# Shaping a minibinder against the HigB toxin

The target was a HigB family toxin from a *Pseudomonas* type II toxin-antitoxin system. The binding site lay across its β-strands, where a hydrophobic patch was bordered by polar side chains, many of them lysines.

Target sequence: MKLLGIKKLASLKGESVLIDRWVSSWVSEVTHASWKQANDVSEQFPTVTVVDGELYSFSIERTGIEVWLKIAFAQGIAIITELSRKP

Starting 82-residue minibinder: SNLTPKEKKIAELVFKIMQKIVDYINENIKKLKKSKKLRRALLKLMVSIGRASGSQNALDSLVFIFRVFFGDPKLIKEVLAQ

Modelled complex:
Amino acid sequence: MKLLGIKKLASLKGESVLIDRWVSSWVSEVTHASWKQANDVSEQFPTVTVVDGELYSFSIERTGIEVWLKIAFAQGIAIITELSRKP
Amino acid sequence: SNLTPKEKKIAELVFKIMQKIVDYINENIKKLKKSKKLRRALLKLMVSIGRASGSQNALDSLVFIFRVFFGDPKLIKEVLAQ
Repeated sequence: MKLLGIKKLASLKGESVLIDRWVSSWVSEVTHASWKQANDVSEQFPTVTVVDGELYSFSIERTGIEVWLKIAFAQGIAIITELSRKP
Repeated sequence: SNLTPKEKKIAELVFKIMQKIVDYINENIKKLKKSKKLRRALLKLMVSIGRASGSQNALDSLVFIFRVFFGDPKLIKEVLAQ
């Protein structure tokens, strides 16, 4: 996928080794993925939250941090739109 | 591999431009949401870039980026009709 908005993840850099490893791996996996439909996302990331046909939330395990991604499958574009923290 | 060297270079340039546009939107999101004049100018620029690339995929990608942050299907239709 053509992954856009990676600069939003810069605020997470150095917070922990766990987070740094997750971000590096996730960016690589998304960049090299060829997702054609929502099922492709869920097969690669079984814990993904599918909000609708375009909006996906990826939780960083045990941190309460979520990375929000909007996907255009026809264009091969994925945009990081939000970082959130759950209480 | 089906792209000429020139087409690959254009596609790489367009992708770098998309990265800069998304970064710009994120840095200025409050200002852009408050000003329809600024959003219209940004959309016109994005459509112009997409059309100049000669790639329908690039144009559709740039329109998708705008829609993701601002929606506004009426403004999108209006600018695309120009």

The binder's first helix rested against target Leu4, while its third covered target Ala72, Ile77 and Ile79. Every structure and effect on binding described here was computed, not measured. In each round, a script altered the working design, the best so far, and substitutions were carried forward only when predicted to be beneficial.

## Round 1: Phe15→His and Asp23→Glu

In the binder's first helix, Phe15 lay against target Lys2 and Leu4, and Asp23 against target Lys7. Replacing both was predicted to be deleterious. Glu23 still reached Lys7, but His15 lost Leu4, suggesting that a smaller, more polar ring covered the leucine poorly.

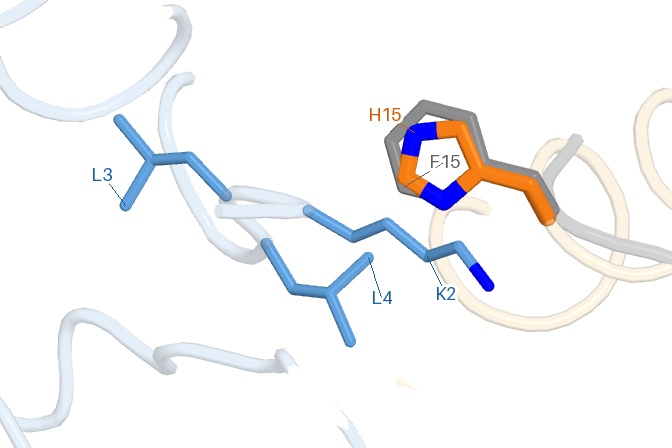
Phe15→His beside target Lys2, Leu3 and Leu4, with the old side chain gray, the new one orange and target residues blue. These views use one predicted model apiece and draw its polar contacts as dashes; only those that persist from model to model count as bonds in the text.

## Round 2: Leu38→Lys and Leu62→Phe

Neither Leu38, in the binder's second helix, nor Leu62, in its third, touched the target consistently. The pair was predicted to be beneficial and entered the working design. The new side chains made no lasting contact either, so the interface offered no direct explanation.

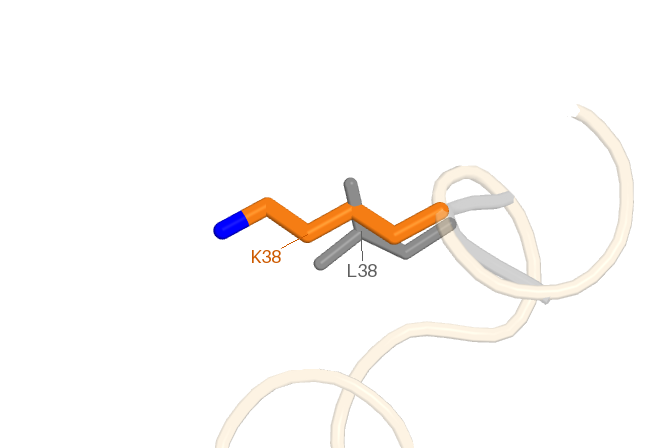
Leu38→Lys, with no target residue near enough to draw.

## Round 3: Phe15→Leu and Asn57→Lys

Binder Phe15 covered target Lys2 and Leu4, while Asn57, in the third helix, touched target Gln75. This combination was predicted to be strongly deleterious. Leu15 retained only Lys2, and Lys57, though still against Gln75, brought a positive charge near that same target lysine. Lost packing and repulsion may both have contributed.

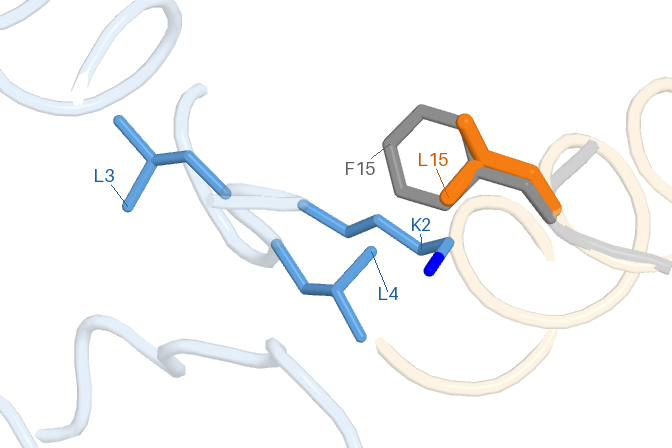
Phe15→Leu with target Lys2, Leu3 and Leu4.

## Round 4: Asn26→Tyr and Ser61→Thr

Asn26, in the binder's first helix, grazed target Lys8, and Ser61, in the third, met target Gln75. The predicted effect was strongly deleterious. Tyr26 lay against target Gly5 and Lys8 and hydrogen-bonded to the Ile80 backbone, while Thr61 touched target Ile77 instead of Gln75. The added contacts did not explain the decline, though extra bulk may have fitted poorly.

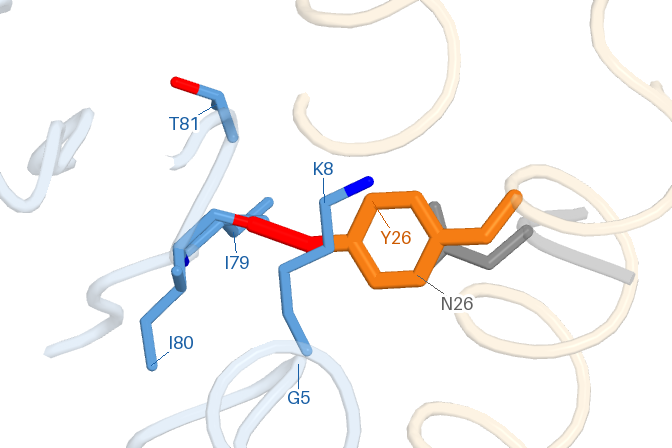
Asn26→Tyr among target Gly5, Lys8, Ile79, Ile80 and Thr81.

## Round 5: Phe69→Val

Phe69, in the binder's third helix, leaned on target Ile79. Valine here was predicted to be strongly deleterious. It made no consistent target contact, and neighboring binder Val68 also lost Ile79. Hydrophobic character was apparently insufficient without the reach of a ring.

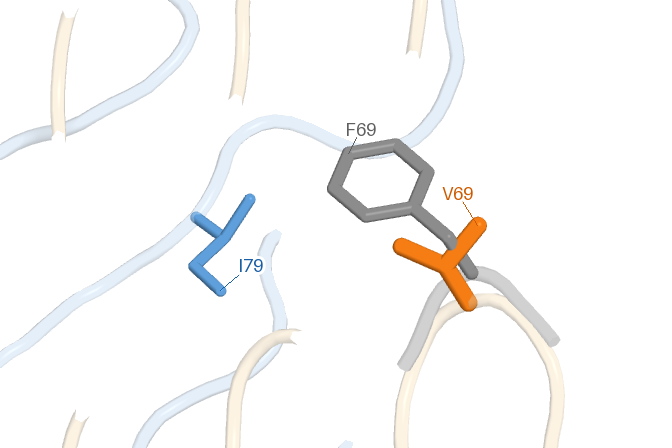
Phe69→Val next to target Ile79.

## Round 6: Met18→Arg and Val68→Ser

Binder Met18 touched target Leu4 from the first helix, and Val68 touched target Lys70 and Ile79 from the third. Together, the substitutions were predicted to be strongly deleterious. Arg18 stayed on Leu4, whereas Ser68 kept only Lys70. New contacts elsewhere, including binder Val22 with Ile79, seemingly could not offset putting polar groups on a hydrophobic patch.

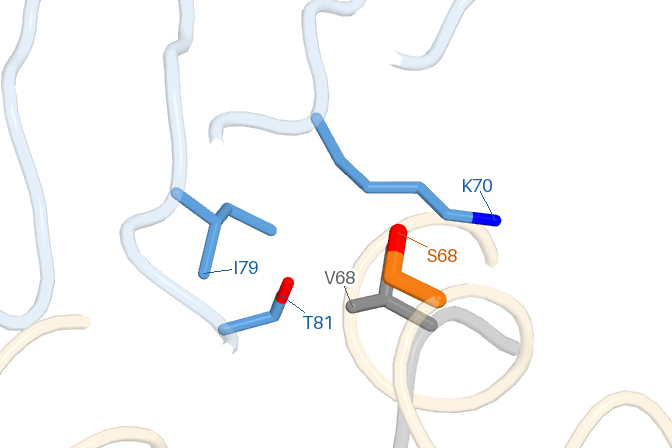
Val68→Ser with target Lys70, Ile79 and Thr81.

## Round 7: Asp23→Tyr and Phe64→Tyr

Binder Asp23 formed a salt bridge with target Lys7, and Phe64, in the third helix, spread across target Lys70, Ile71, Ala72, Ile77 and Ile79. The two tyrosines were predicted to be deleterious.

Tyr23 touched Lys7 without pairing charges. Tyr64 kept Ala72 and Ile79 and hydrogen-bonded to target Glu54, which lost its salt bridge to binder Arg67. The new bond was probably a poor trade for the lost packing and charge pairs.

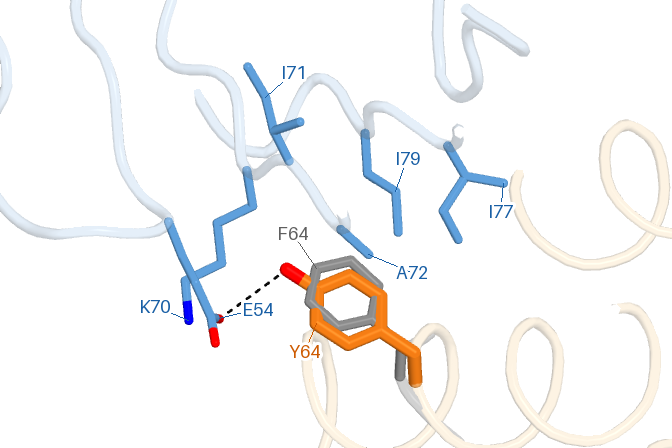
Phe64→Tyr amid target Glu54, Lys70, Ile71, Ala72, Ile77 and Ile79.

## Round 8: Phe15→Tyr and Gln19→Trp

Binder Phe15 and Gln19, a helical turn apart, shared target Leu4, with Phe15 also meeting Lys2. Enlarging both was predicted to be deleterious. Tyr15 preserved those contacts and added a hydrogen bond to the target's Leu3 backbone, but Trp19 only brushed target Leu4 and Ile6. Looser packing at position 19 was one possible cause.

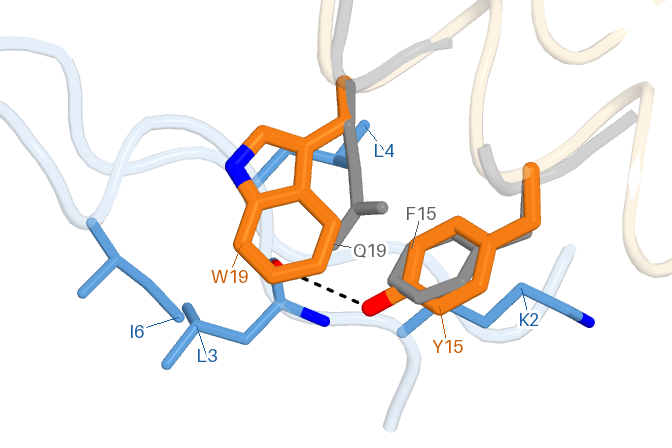
Phe15→Tyr and Gln19→Trp near target Lys2, Leu3, Leu4 and Ile6.

## Round 9: Phe64→Asn

The ring of binder Phe64 spanned the target strands around Ala72, Ile77 and Ile79. Asparagine was predicted to be neutral, and the working design kept phenylalanine.

Asn64 left that patch and hydrogen-bonded to target Gln75, which binder Asp60 no longer touched. Elsewhere, binder Glu27 gained a salt bridge to target Lys7, and binder Asn26 and Val68 gained hydrogen bonds to target Ile80 and Lys70, respectively. This rearrangement may have compensated for the missing ring.

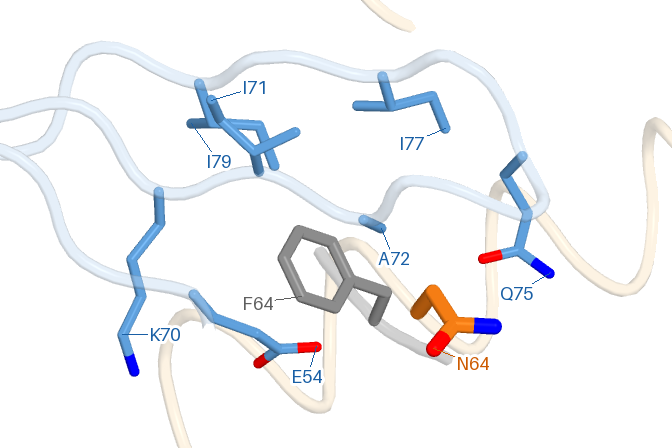
Phe64→Asn with target residues including Lys70, Ala72, Gln75, Ile77 and Ile79.

## Round 10: Asp23→Glu and Val68→Gln

Binder Asp23 paired with target Lys7, while Val68 sat against target Lys70 and Ile79. The prediction was strongly deleterious. Gln68 kept both contacts and added hydrogen bonds to Lys70, while Glu23 touched Lys7 without a salt bridge. That loss, or the cost of placing an amide beside Ile79, could have outweighed the new bonds.

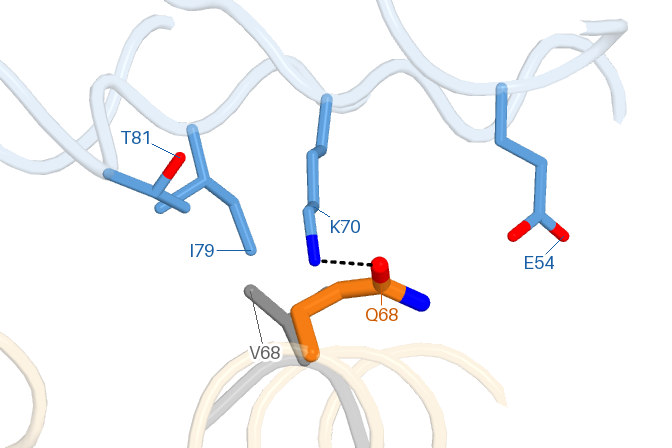
Val68→Gln beside target Glu54, Lys70, Ile79 and Thr81.

## Round 11: Asn26→Asp

Binder Asn26 made only glancing contact with target Lys8. Aspartate was predicted to be beneficial and joined the working design. Asp26 formed a salt bridge with Lys8, the likely source of the gain, since it supplied a complementary charge with almost no change in size.

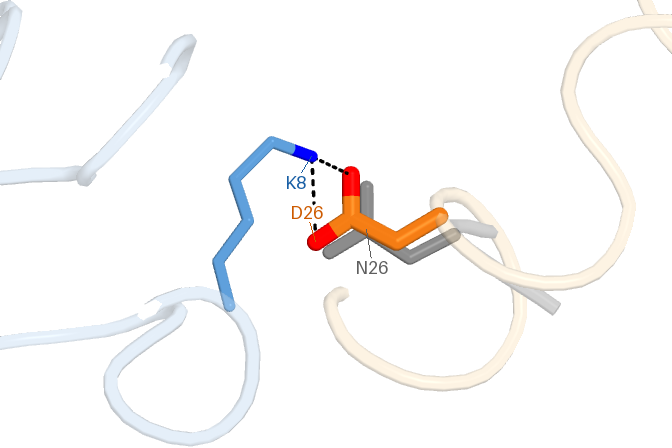
Asn26→Asp next to target Lys8.

## Round 12: Phe15→Glu and Gln19→Trp

Binder Phe15 now covered target Lys2, Leu3 and Leu4, and Gln19 also met Leu4. These substitutions were predicted to be strongly deleterious. Trp19 maintained its contact, but Glu15 touched only Lys2. Even near a lysine, an acid seemed a poor replacement for a broad nonpolar surface.

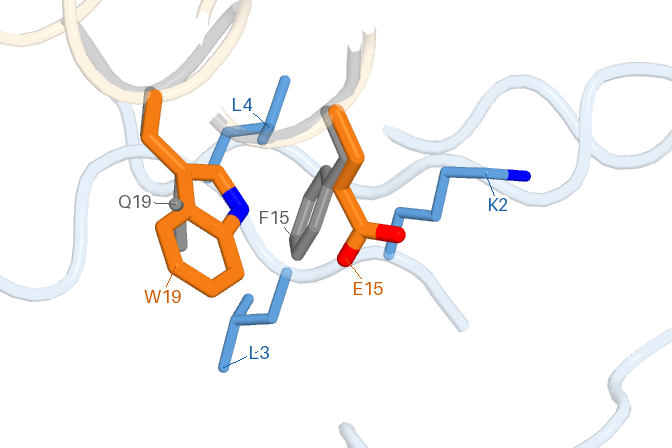
Phe15→Glu and Gln19→Trp with target Lys2, Leu3 and Leu4.

## Round 13: Phe64→His

Binder Phe64 still contacted target Lys70, Ile71, Ala72, Ile77 and Ile79. A strongly deleterious effect was predicted for histidine. It retained just Ala72 and Ile77, and binder Arg67 lost its salt bridge to target Glu54. Unlike asparagine, histidine gained nothing elsewhere, which may explain their different outcomes.

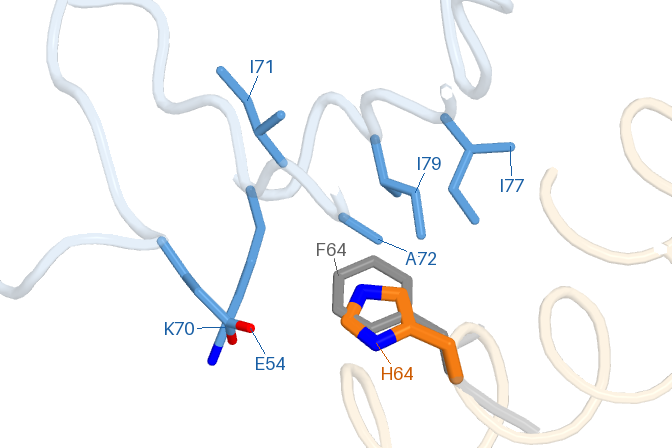
Phe64→His among target Glu54, Lys70, Ile71, Ala72, Ile77 and Ile79.

## Round 14: Asp23→Gln and Asn57→Phe

Binder Asp23 lay beside target Lys7, and Asn57 beside target Gln75. Changing both was predicted to be strongly deleterious. Gln23 hydrogen-bonded to Lys7 and Phe57 rested on Gln75, but binder Asp60 lost Gln75. Removing a negative charge near the lysines or crowding the polar rim might have been responsible.

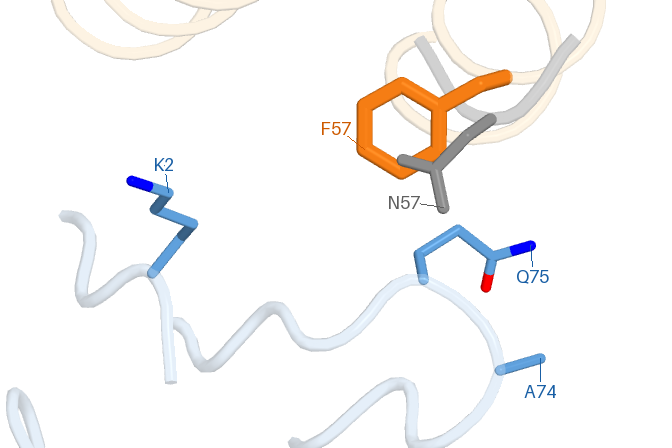
Asn57→Phe near target Lys2, Ala74 and Gln75.

## Round 15: Ser61→Met

The binder's small Ser61 touched target Gln75. Methionine was predicted to be strongly deleterious, although it kept Gln75 and also reached target Ile77. As with the earlier threonine, contact with Ile77 accompanied a decline, suggesting limited room at this position.

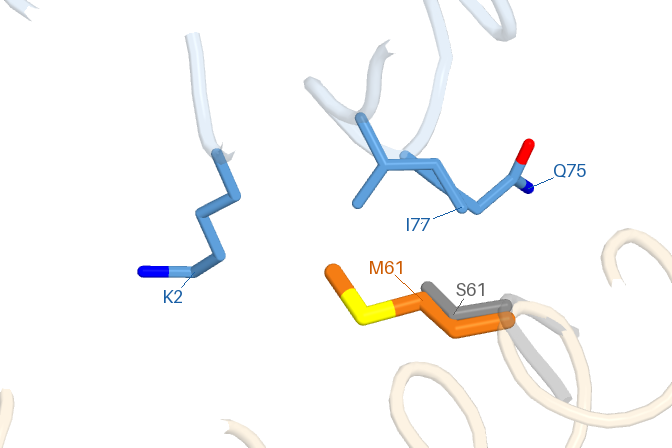
Ser61→Met with target Lys2, Gln75 and Ile77.

## Round 16: Phe69→Trp

Binder Phe69 rested on target Ile79. The larger ring was predicted to be deleterious. Trp69 held on to Ile79, but binder Val68 lost it. Taken with the valine result, this suggested that phenylalanine was sized to let both neighbors reach the isoleucine.

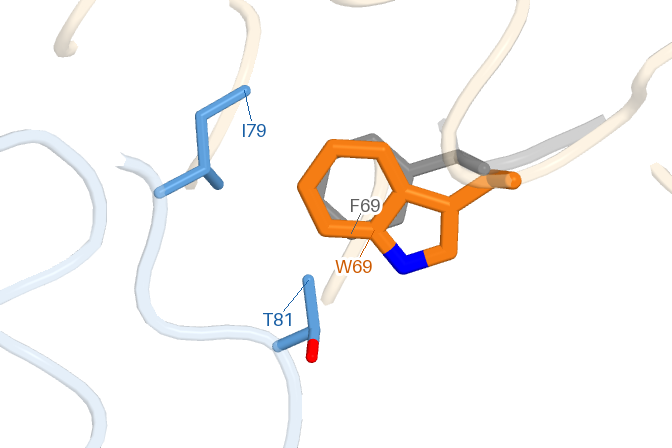
Phe69→Trp beside target Ile79 and Thr81.

## Round 17: Asp26→Ser and Phe64→Leu

Binder Asp26 made the salt bridge to target Lys8, and Phe64 covered the patch around target Ile77 and Ile79. The pair was predicted to be strongly deleterious. Ser26 merely skimmed Lys8, and Leu64 touched only target Ala72 and Gln75. Binder Asp60 and Ile65 also lost Gln75 and Ile79, respectively, so both helices probably paid a price.

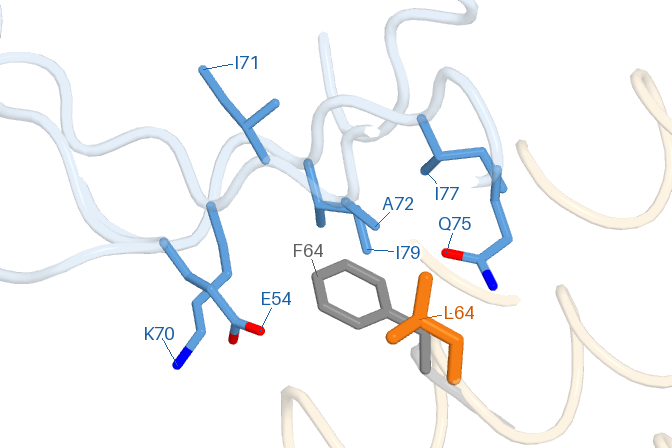
Phe64→Leu with target residues including Ala72, Gln75, Ile77 and Ile79.

## Round 18: Tyr24→Phe and Asp60→Asn

Tyr24, in the binder's first helix, had no persistent target contact, while Asp60, in the third, touched target Gln75. The substitutions were predicted to be beneficial, and both were kept. Phe24 remained off the interface and Asn60 still met Gln75, so the contacts revealed neither the cause nor which substitution mattered.

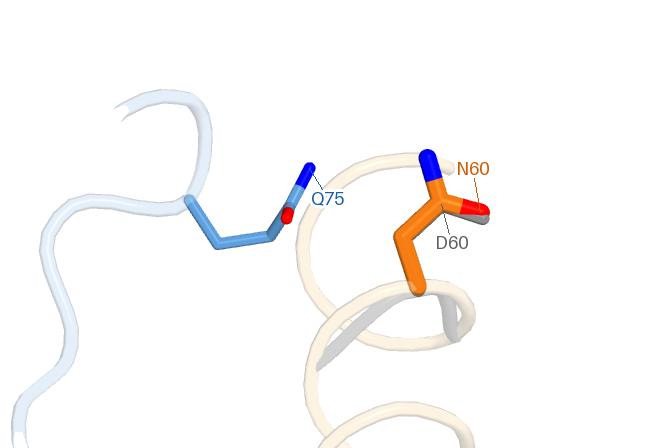
Asp60→Asn next to target Gln75.

## The final design

The best design carried Tyr24→Phe, Asn26→Asp, Leu38→Lys, Asp60→Asn and Leu62→Phe. Together they were predicted to be strongly beneficial relative to the start, and the interface was modelled with confidence.

Final sequence: SNLTPKEKKIAELVFKIMQKIVDFIDENIKKLKKSKKKRRALLKLMVSIGRASGSQNALNSFVFIFRVFFGDPKLIKEVLAQ

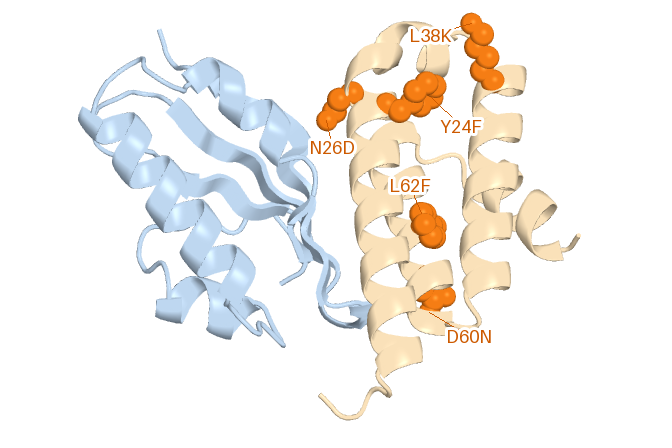
The final complex, with the target pale blue, the binder pale orange and side chains that differ from the start as orange spheres.

## What this target wants from a binder

The predictions favored close-fitting hydrophobic cover over the target's strands. Binder Phe15, Met18, Gln19 and Val22 surrounded target Leu4, while binder Phe64, Ile65, Val68 and Phe69 converged on target Ile79. Phenylalanine outperformed both a smaller and a larger residue at position 69. Nothing improved on it at 64, although asparagine roughly matched it with rearranged contacts. Keeping Phe15 and Val68 was also favored, but that evidence came only from paired substitutions.

Around the rim, the predictions favored complementary charges and compact polar side chains. Binder Asp26 opposite target Lys8 was the clearest case. The final design also placed Asp23 by target Lys7, Arg67 against target Glu54, and Asn57 and Asn60 beside target Gln75.

They argued against bulk at binder position 61 and, less directly, against positive charge near target Lys2. Extra contacts or hydrogen bonds were no assurance of better predicted binding, especially when existing packing or salt bridges were lost in exchange.